User: What surface does this 65-residue minibinder cover on its target, a Bacteroidota response regulator transcription factor?

Target: MSIKILYVEDELSLGKIVKESLQRRGFEVLLERDGANVLPLFREENPTVCVLDVMLPNKDGFEIAEEIRAINPQVPILFLTAKTQTEDLVKGFTLGGNDYIRKPFSMEELIVRIDNVLRSASHT

Starting binder: PPPTIEEIIDILEDILVKLRNLIQIVERMIEENNDENKEELAIILSILKKIFRFILRIYEEAKAQ

Computed backbone of the complex, before any changes:
């Protein structure tokens, strides 16, 4: 049974490349470009892990994480961010993020971080 | 030993992801009005986009093999 990733990224080229790369590595990927559609999709699909680009044009990726946490306090959340300031990191962890990945990132780094949060979440 | 086709595809993906991330960062720097370097950043952005398109074509052809 494959791991289902909810991947939120509004930039089409990046979204497709990351999705295809993750799928080649055995993940099922739900790519959502519109922040307004994320919560309904989360409810319908019940993904195992969420990967959220903070740099969304109309909706803050942290706001999306807050909405997800109101529904599921346990699902692992990874943020993709260009910001390196301490306050952004604290905000992400306060909202229940499990890890950050700084842009620019490699697919190897993304996959390792996904595996790490999944390992932590599946203790039981 | 020489890299496999799969290893080459993985490398191309990493390059494309990093290039797209860099393009996004440079676009934001221009948008945030760094006047000192705005013309230089626009030139860099244009070059990065051309490189991205070229590598994307190679990547797509490699996957079609």
């Amino acid at each position: 049974m494959s791991i289902k990733i909810l991947y939120v990224e509004d930039e089409l080229s990046l979204g497709k490349i990351v999705k295809e790369s993750l799928q080649r590595r055995g993940f099922e990927v739900l790519l959502e470009r519109d922040g307004a559609n994320v919560l309904p999709l989360f409810r319908e699909e019940n993904p195992t892990v969420c990967v959220l680009d903070v740099m969304l044009p109309n909706k803050d990726g942290f706001e999306i994480a807050e909405e997800i946490r109101a529904i599921n306090p346990q699902v692992p959340i990874l943020f993709l961010t260009a910001k390196t300031q301490t306050e952004d990191l604290v905000k992400g962890f306060t909202l229940g993020g499990n890890d950050y990945i700084r842009k620019p990132f490699s697919m190897e780094e993304l996959i390792v971080r996904i595996d790490n949060v999944l390992r932590s979440a599946s203790h039981t | 030993p020489p890299p496999t086709i799969e290893e080459i595809i993985d490398i191309l993906e990493d390059i494309l992801v990093k290039l797209r991330n860099l393009i996004q960062i440079v676009e934001r720097m221009i948008e945030e009005n760094n006047d000192e370097n705005k013309e230089e950043l626009a030139i860099i952005l244009s070059i990065l986009k051309k490189i991205f398109r070229f590598i994307l074509r190679i990547y797509e052809e490699a996957k079609a093999q």

Model: It covers the target helix running from S13 to R25 and the neighbouring stretch from K103 to M107. Target L14, I17, F105 and M107 form a hydrophobic patch, bordered by charged residues such as E11, E20, R24 and R25. The binder's first helix makes most of the contacts, with help from its second. All structures and binding effects here are computed predictions, not laboratory measurements.

User: Take the starting binder as the incumbent, the best design so far, and make each change on the current incumbent. Does the V17→Y variant hold the target more tightly?

Model: Seemingly not; its predicted grip loosens greatly. Binder V17 nestles against target L14, F105 and M107, whereas the tyrosine variant has no reliable docking arrangement. The ring is probably too large for that space.

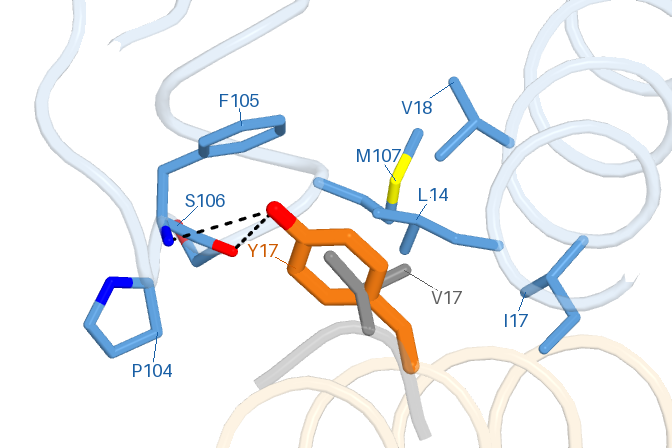
Binder V17→Y near target L14, F105 and M107, with the old side chain gray, the new one orange and target residues blue. Here and below, any dashes link polar atoms that lie close in one sampled model; the text goes by what most predictions agree on, which may be fewer bonds.

User: I'm curious whether F52→M leaves the target bound more firmly.

Model: No, less firmly in the prediction. F52, on the binder's second helix, rests against target S13 and I17, while methionine only grazes I17. A broad, rigid ring seems to cover this surface better than a flexible chain.

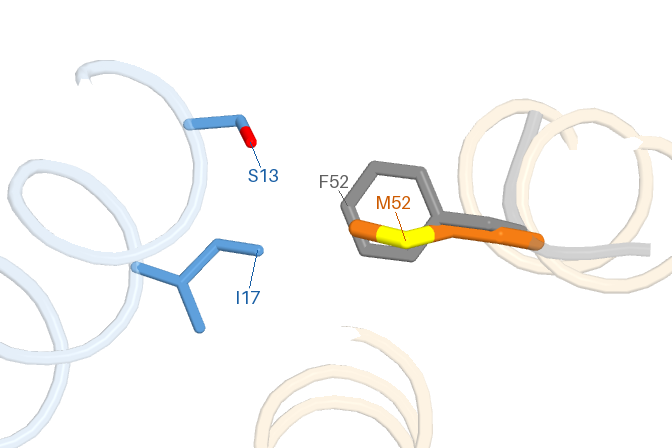
Binder F52→M beside target S13 and I17.

User: Does L16→D + V17→F + Y59→E reduce affinity?

Model: Yes, predicted affinity falls sharply, and no dependable complex emerges. Binder L16 ordinarily leans on target I17, and Y59 brushes target E20. The variant puts one acid by a hydrophobic residue, another by an acid, and a ring in the valine's place. Any of these could be responsible.

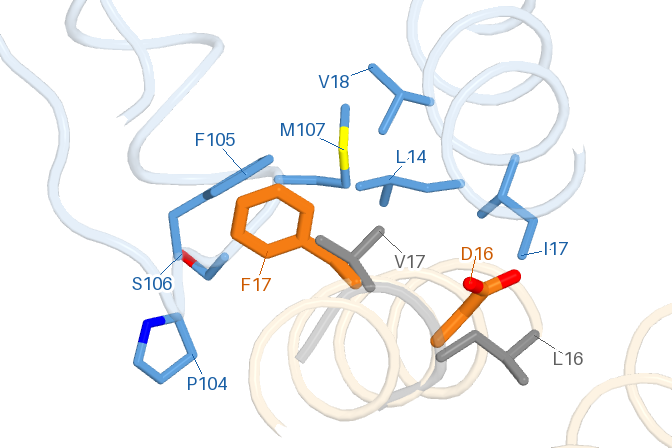
Binder V17→F + L16→D laid onto the incumbent's pose, near target L14, I17, F105 and M107.

User: Tell me what V17→M does to affinity.

Model: It lowers predicted affinity greatly, leaving the binder without a trustworthy placement. Methionine is hydrophobic and flexible, yet cannot stand in for valine against target L14, F105 and M107. This suggests the site needs a compact shape too.

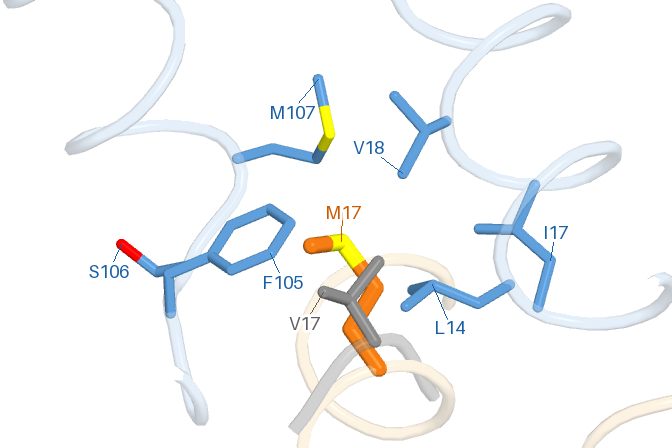
Binder V17→M among target L14, V18, F105 and M107.

User: Does D10→V + R20→K strengthen or weaken the complex?

Model: It weakens the modelled complex severely, and the docking becomes uncertain. In the incumbent's first helix, D10 forms salt bridges with target R24 and R25, while R20 pairs with target E11 and lies against L14. Valine removes a charge and lysine shortens a side chain, but their effects can't be separated.

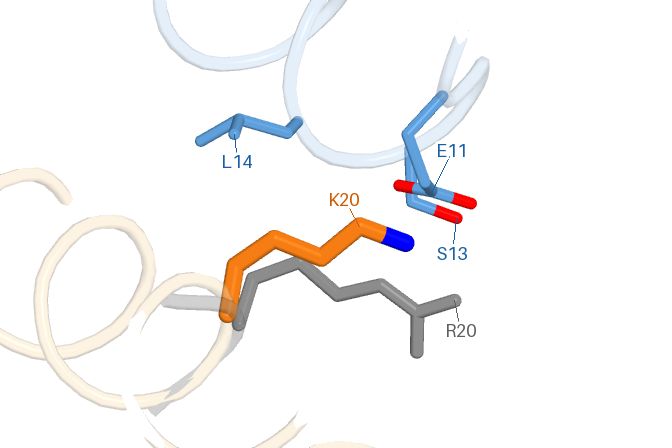
Binder R20→K laid onto the incumbent's pose, near target E11, S13 and L14.

User: Rank E13→P + V17→I + Q24→R against the incumbent.

Model: The incumbent is predicted to bind more strongly. Binder E13 gives up its hydrogen bond to target S21 and salt bridges to R24 and R25, and proline may strain the helix. The isoleucine keeps valine's contacts and adds target V18. The new arginine pairs with target E9 but sits near the like-charged K103. No single change can be blamed.

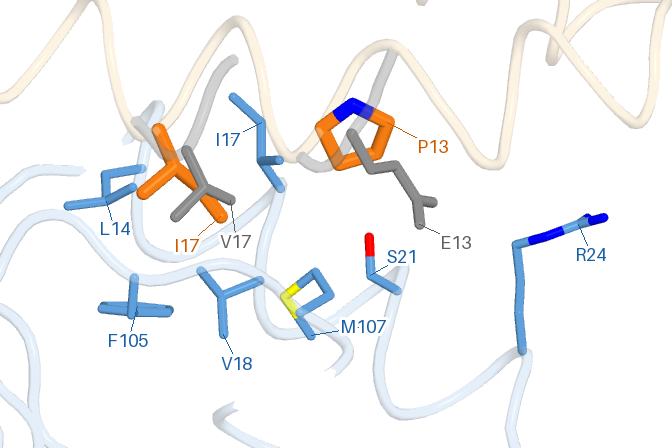
Binder V17→I + E13→P near target V18, S21, R24 and F105.

User: Does the E13→Q + F52→I variant hold on more tightly?

Model: Seemingly not; its predicted grip is far looser, with no convincing binding arrangement. Glutamine cannot form the salt bridges to target R24 and R25, and isoleucine removes the ring from target S13 and I17. The methionine result makes the missing ring a suspect, without isolating it.

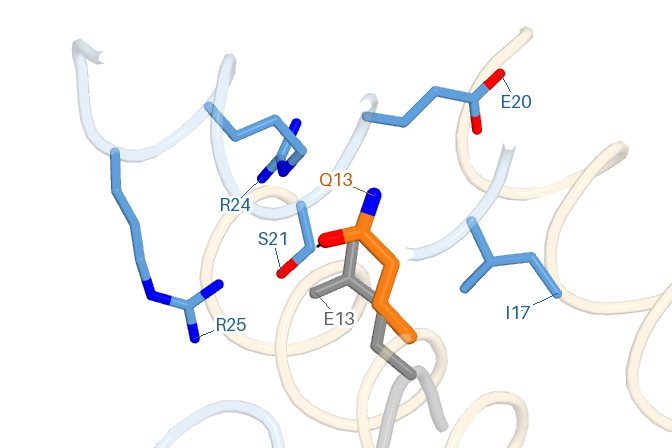
Binder E13→Q near target S21, R24 and R25.

User: Would R20→Y leave the target more firmly bound?

Model: No, less firmly, according to the model. Tyrosine still touches target E11 and L14 but lacks the salt bridge to E11. Lost charge need not be the explanation, since a stiff ring may also fit less well than a long, flexible chain.

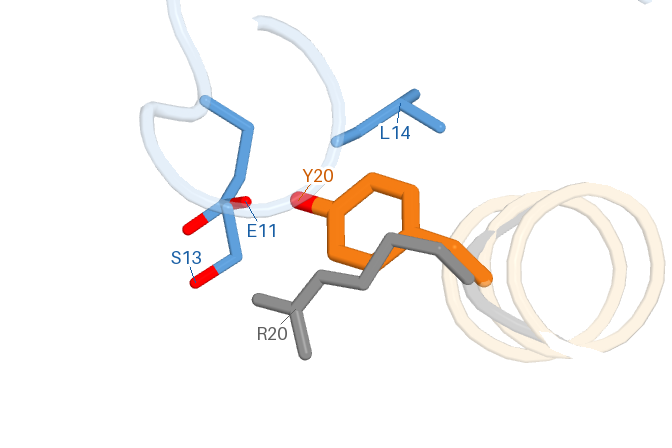
Binder R20→Y beside target E11, S13 and L14.

User: Does D10→E reduce affinity?

Model: No, predicted affinity seems steady. The longer acid loses the salt bridges to target R24 and R25 and only skims R25, while binder Y59 gains a hydrogen bond to target E20. Those bridges may be dispensable, or the new bond may compensate. The incumbent stays.

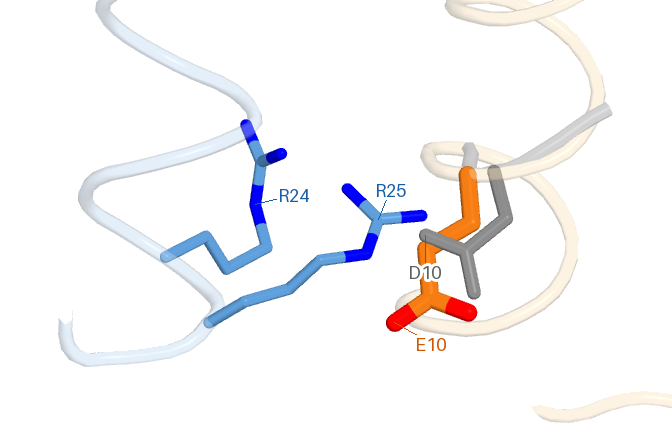
Binder D10→E beside target R24 and R25.

User: Tell me what N21→L + Q24→D + L56→W does to affinity.

Model: It lowers the computed affinity. Leucine reaches target L14 but cannot keep binder N21's hydrogen bond to the backbone of target F105. Aspartate loses binder Q24's bond to target K103, and tryptophan, on the second helix, settles against target K16 and I17. The added packing may not repay the lost hydrogen bonds.

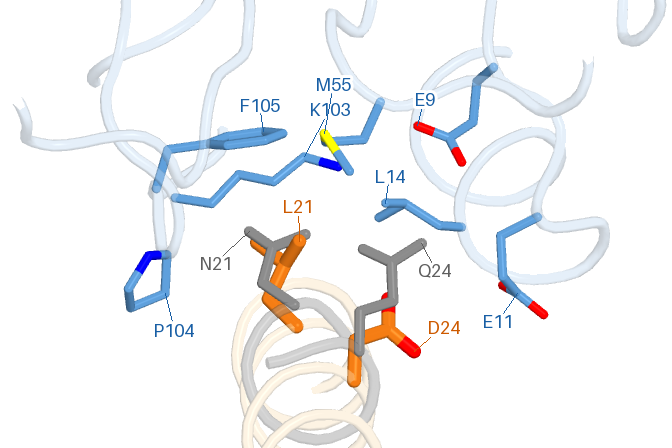
Binder N21→L + Q24→D near target L14, K103, P104 and F105.

User: Does N21→Q + A62→V strengthen or weaken the complex?

Model: It strengthens the predicted complex, making this the new incumbent. Glutamine keeps the bond to the target's F105 backbone and trades contact with K103 for L14. Binder V17 also gains target I17 and V18, although binder Q24 loses its bond to K103. Position 62 makes no lasting target contact, so the longer amide is the likelier cause, though it isn't tested alone.

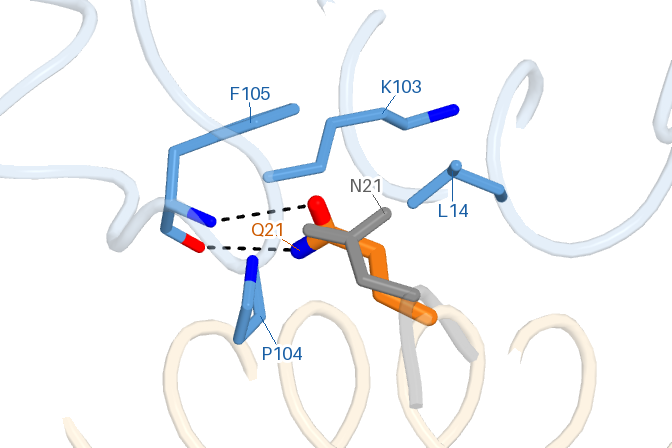
Binder N21→Q near target L14, K103, P104 and F105.

User: Which binds more strongly, R20→N + Q21→N + Y59→N or the incumbent?

Model: The incumbent, by prediction. At binder position 20, a hydrogen bond replaces the salt bridge to target E11. Position 21 loses target L14, position 59 loses its bond to target E20, and binder V17 no longer reaches target I17 and V18. The shorter side chains together appear to leave a looser fit.

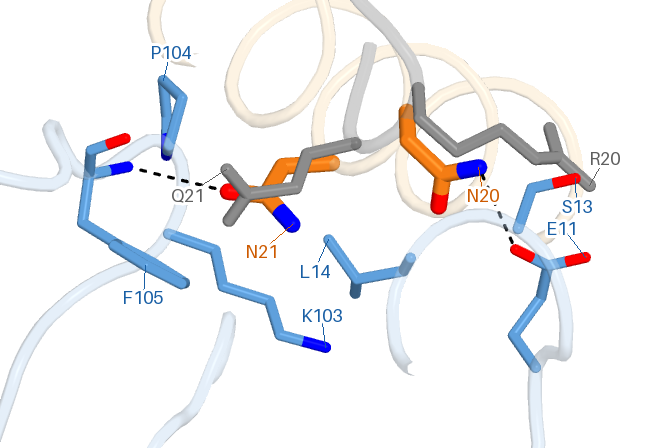
Binder Q21→N + R20→N near target E11, L14 and F105.

User: Does the D14→N variant grip more tightly?

Model: Seemingly not; the modelled grip stays similar, and the incumbent remains. Either residue, on the binder's first helix, hydrogen-bonds to the backbone of target M107, so the charge appears unnecessary.

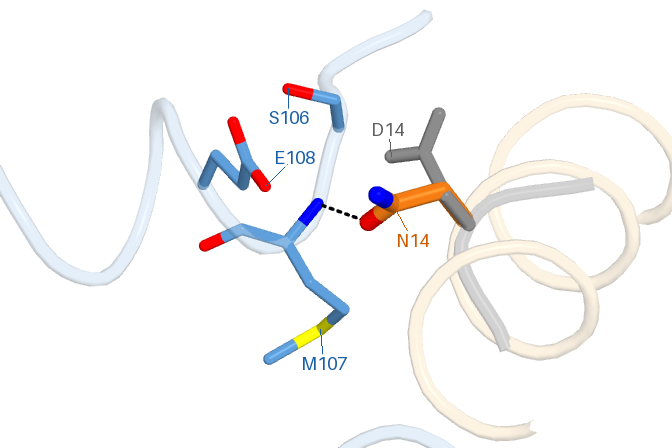
Binder D14→N beside target S106, M107 and E108.

User: I wonder whether F52→K leaves the target more firmly bound.

Model: No, far less firmly in the prediction, which finds no reliable binding position. Lysine puts a flexible, charged chain where the ring covers target S13 and I17, probably a poor match for that partly hydrophobic surface.

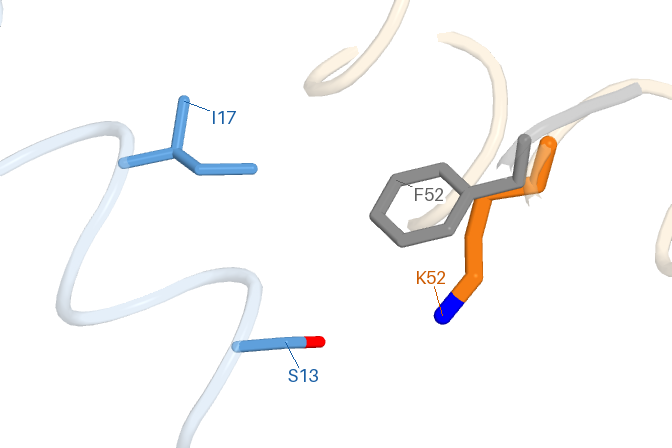
Binder F52→K beside target S13 and I17.

User: Does I25→L + F52→G reduce affinity?

Model: Yes, computed affinity drops steeply. Leucine loses the light touch of binder I25 on target P104. Glycine leaves target S13 and I17 without the ring and may destabilize the second helix. The other variants at position 52 point to glycine as the likelier cause.

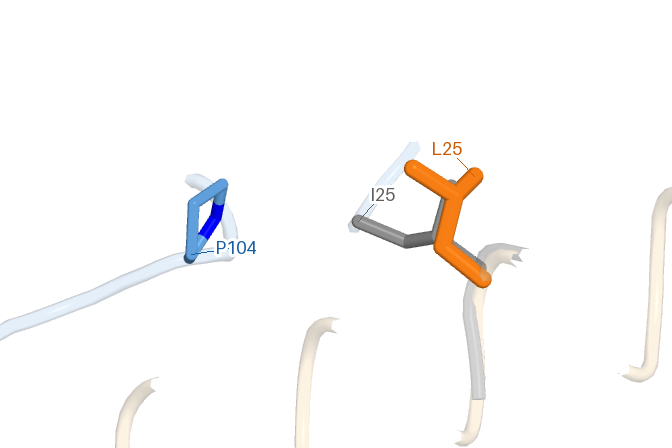
Binder I25→L beside target P104.

User: Tell me what I9→W + D10→Q does to affinity.

Model: It lowers predicted affinity. Tryptophan lies against target R24 as isoleucine does, while glutamine forfeits the salt bridges to R24 and R25. Binder D14 also loses its bond to target M107. Since D10→E sheds the same bridges without a net penalty, they may not be the whole explanation.

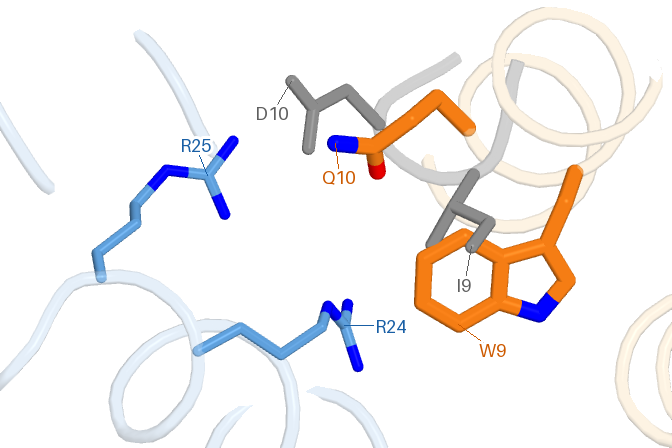
Binder D10→Q + I9→W beside target R24 and R25.

User: Does K18→I strengthen or weaken the complex?

Model: It strengthens the modelled complex and becomes the incumbent. Lysine, on the binder's first helix, touches target F105 and S106, while isoleucine touches only S106, so the contacts don't explain the gain. A compact, uncharged side chain may be easier to bury beside this loop.

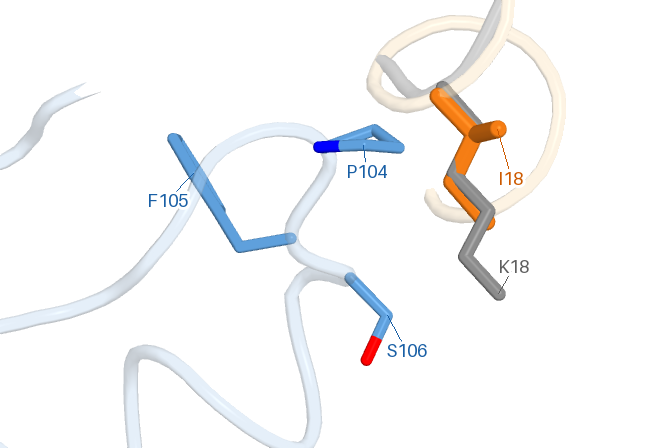
Binder K18→I near target P104, F105 and S106.

User: Rank E6→P + I9→L + E13→S against the incumbent.

Model: The variant appears stronger in the prediction and takes over as incumbent. Position 6 still only brushes target R24. Binder L9 keeps the packing on R24 and adds a backbone hydrogen bond. Serine gives up the glutamate's salt bridges and its bond to target S21, but bonds to R24, as binder Y59 now does. Binder E60 also pairs with target K16, while binder D14 loses its bond to M107. The network around R24 may explain the gain, but the credit can't be divided.

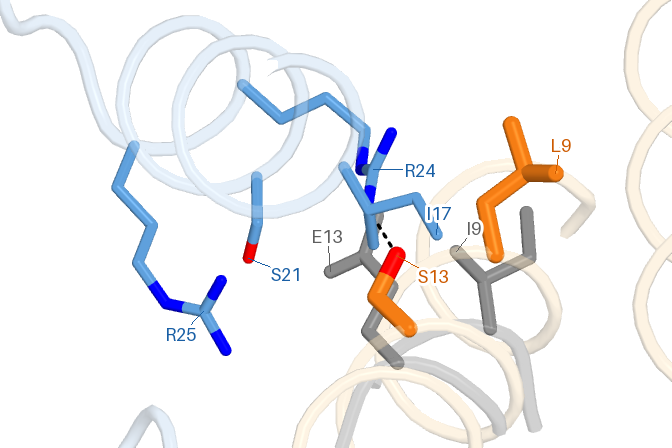
Binder E13→S + I9→L near target I17, S21, R24 and R25.

User: Does the D14→N + R20→M variant hold on more tightly?

Model: Seemingly not; its predicted grip stays similar, so the incumbent stands. Asparagine hydrogen-bonds to target E108 and the M107 backbone. Methionine keeps the packing on target E11 and L14 without the salt bridge. Either that packing suffices, or the new bonds offset the loss.

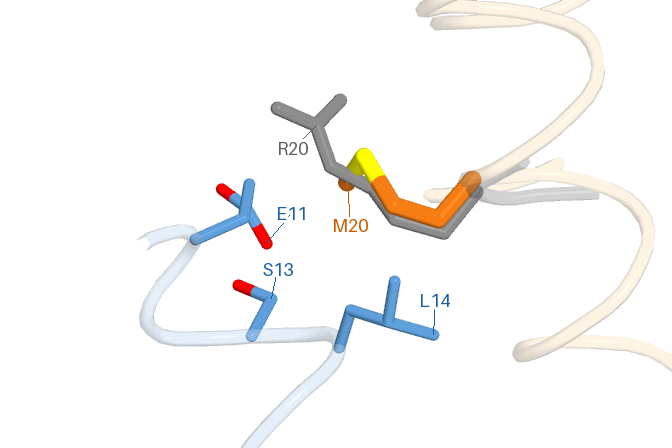
Binder R20→M beside target E11, S13 and L14.

User: Which design is best overall, and what does this target want?

Model: The best carries E6→P + I9→L + E13→S + K18→I + N21→Q + A62→V. It is predicted to bind far better than the starting binder, with a confidently modelled interface.

Final binder: PPPTIPEILDILSDILVILRQLIQIVERMIEENNDENKEELAIILSILKKIFRFILRIYEEVKAQ

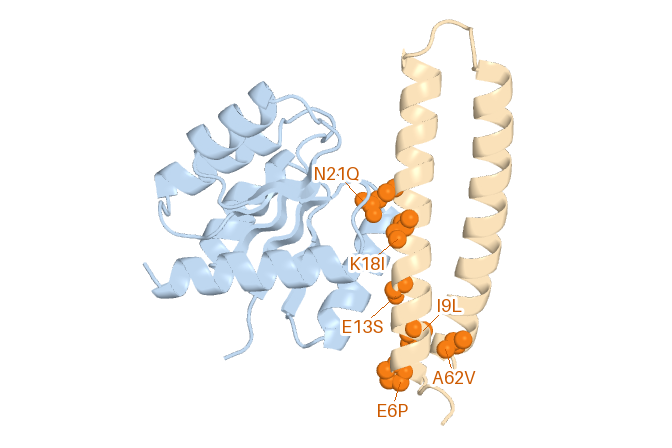
The final complex, with the target pale blue, the binder pale orange and side chains that differ from the start shown as orange spheres.

The predictions favor two hydrophobic anchors on the binder: a compact valine at 17, against target L14, F105 and M107, and phenylalanine at 52, over target S13 and I17. Along the target's loop, they favor isoleucine over lysine at binder position 18 and, less certainly, glutamine at 21, which reaches L14 while bonding to the F105 backbone.

The polar rim looks more flexible. Target R24 is well served by binder L9, D10, S13 and Y59 together. Binder position 10 accepts either acid, and 14 takes aspartate or asparagine. Position 20 seems to suit a long chain against target E11 and L14, preferably arginine, with methionine tolerated alongside asparagine at 14.

Above all, the predictions argue against rings or long side chains at binder position 17, and against giving up the ring at 52.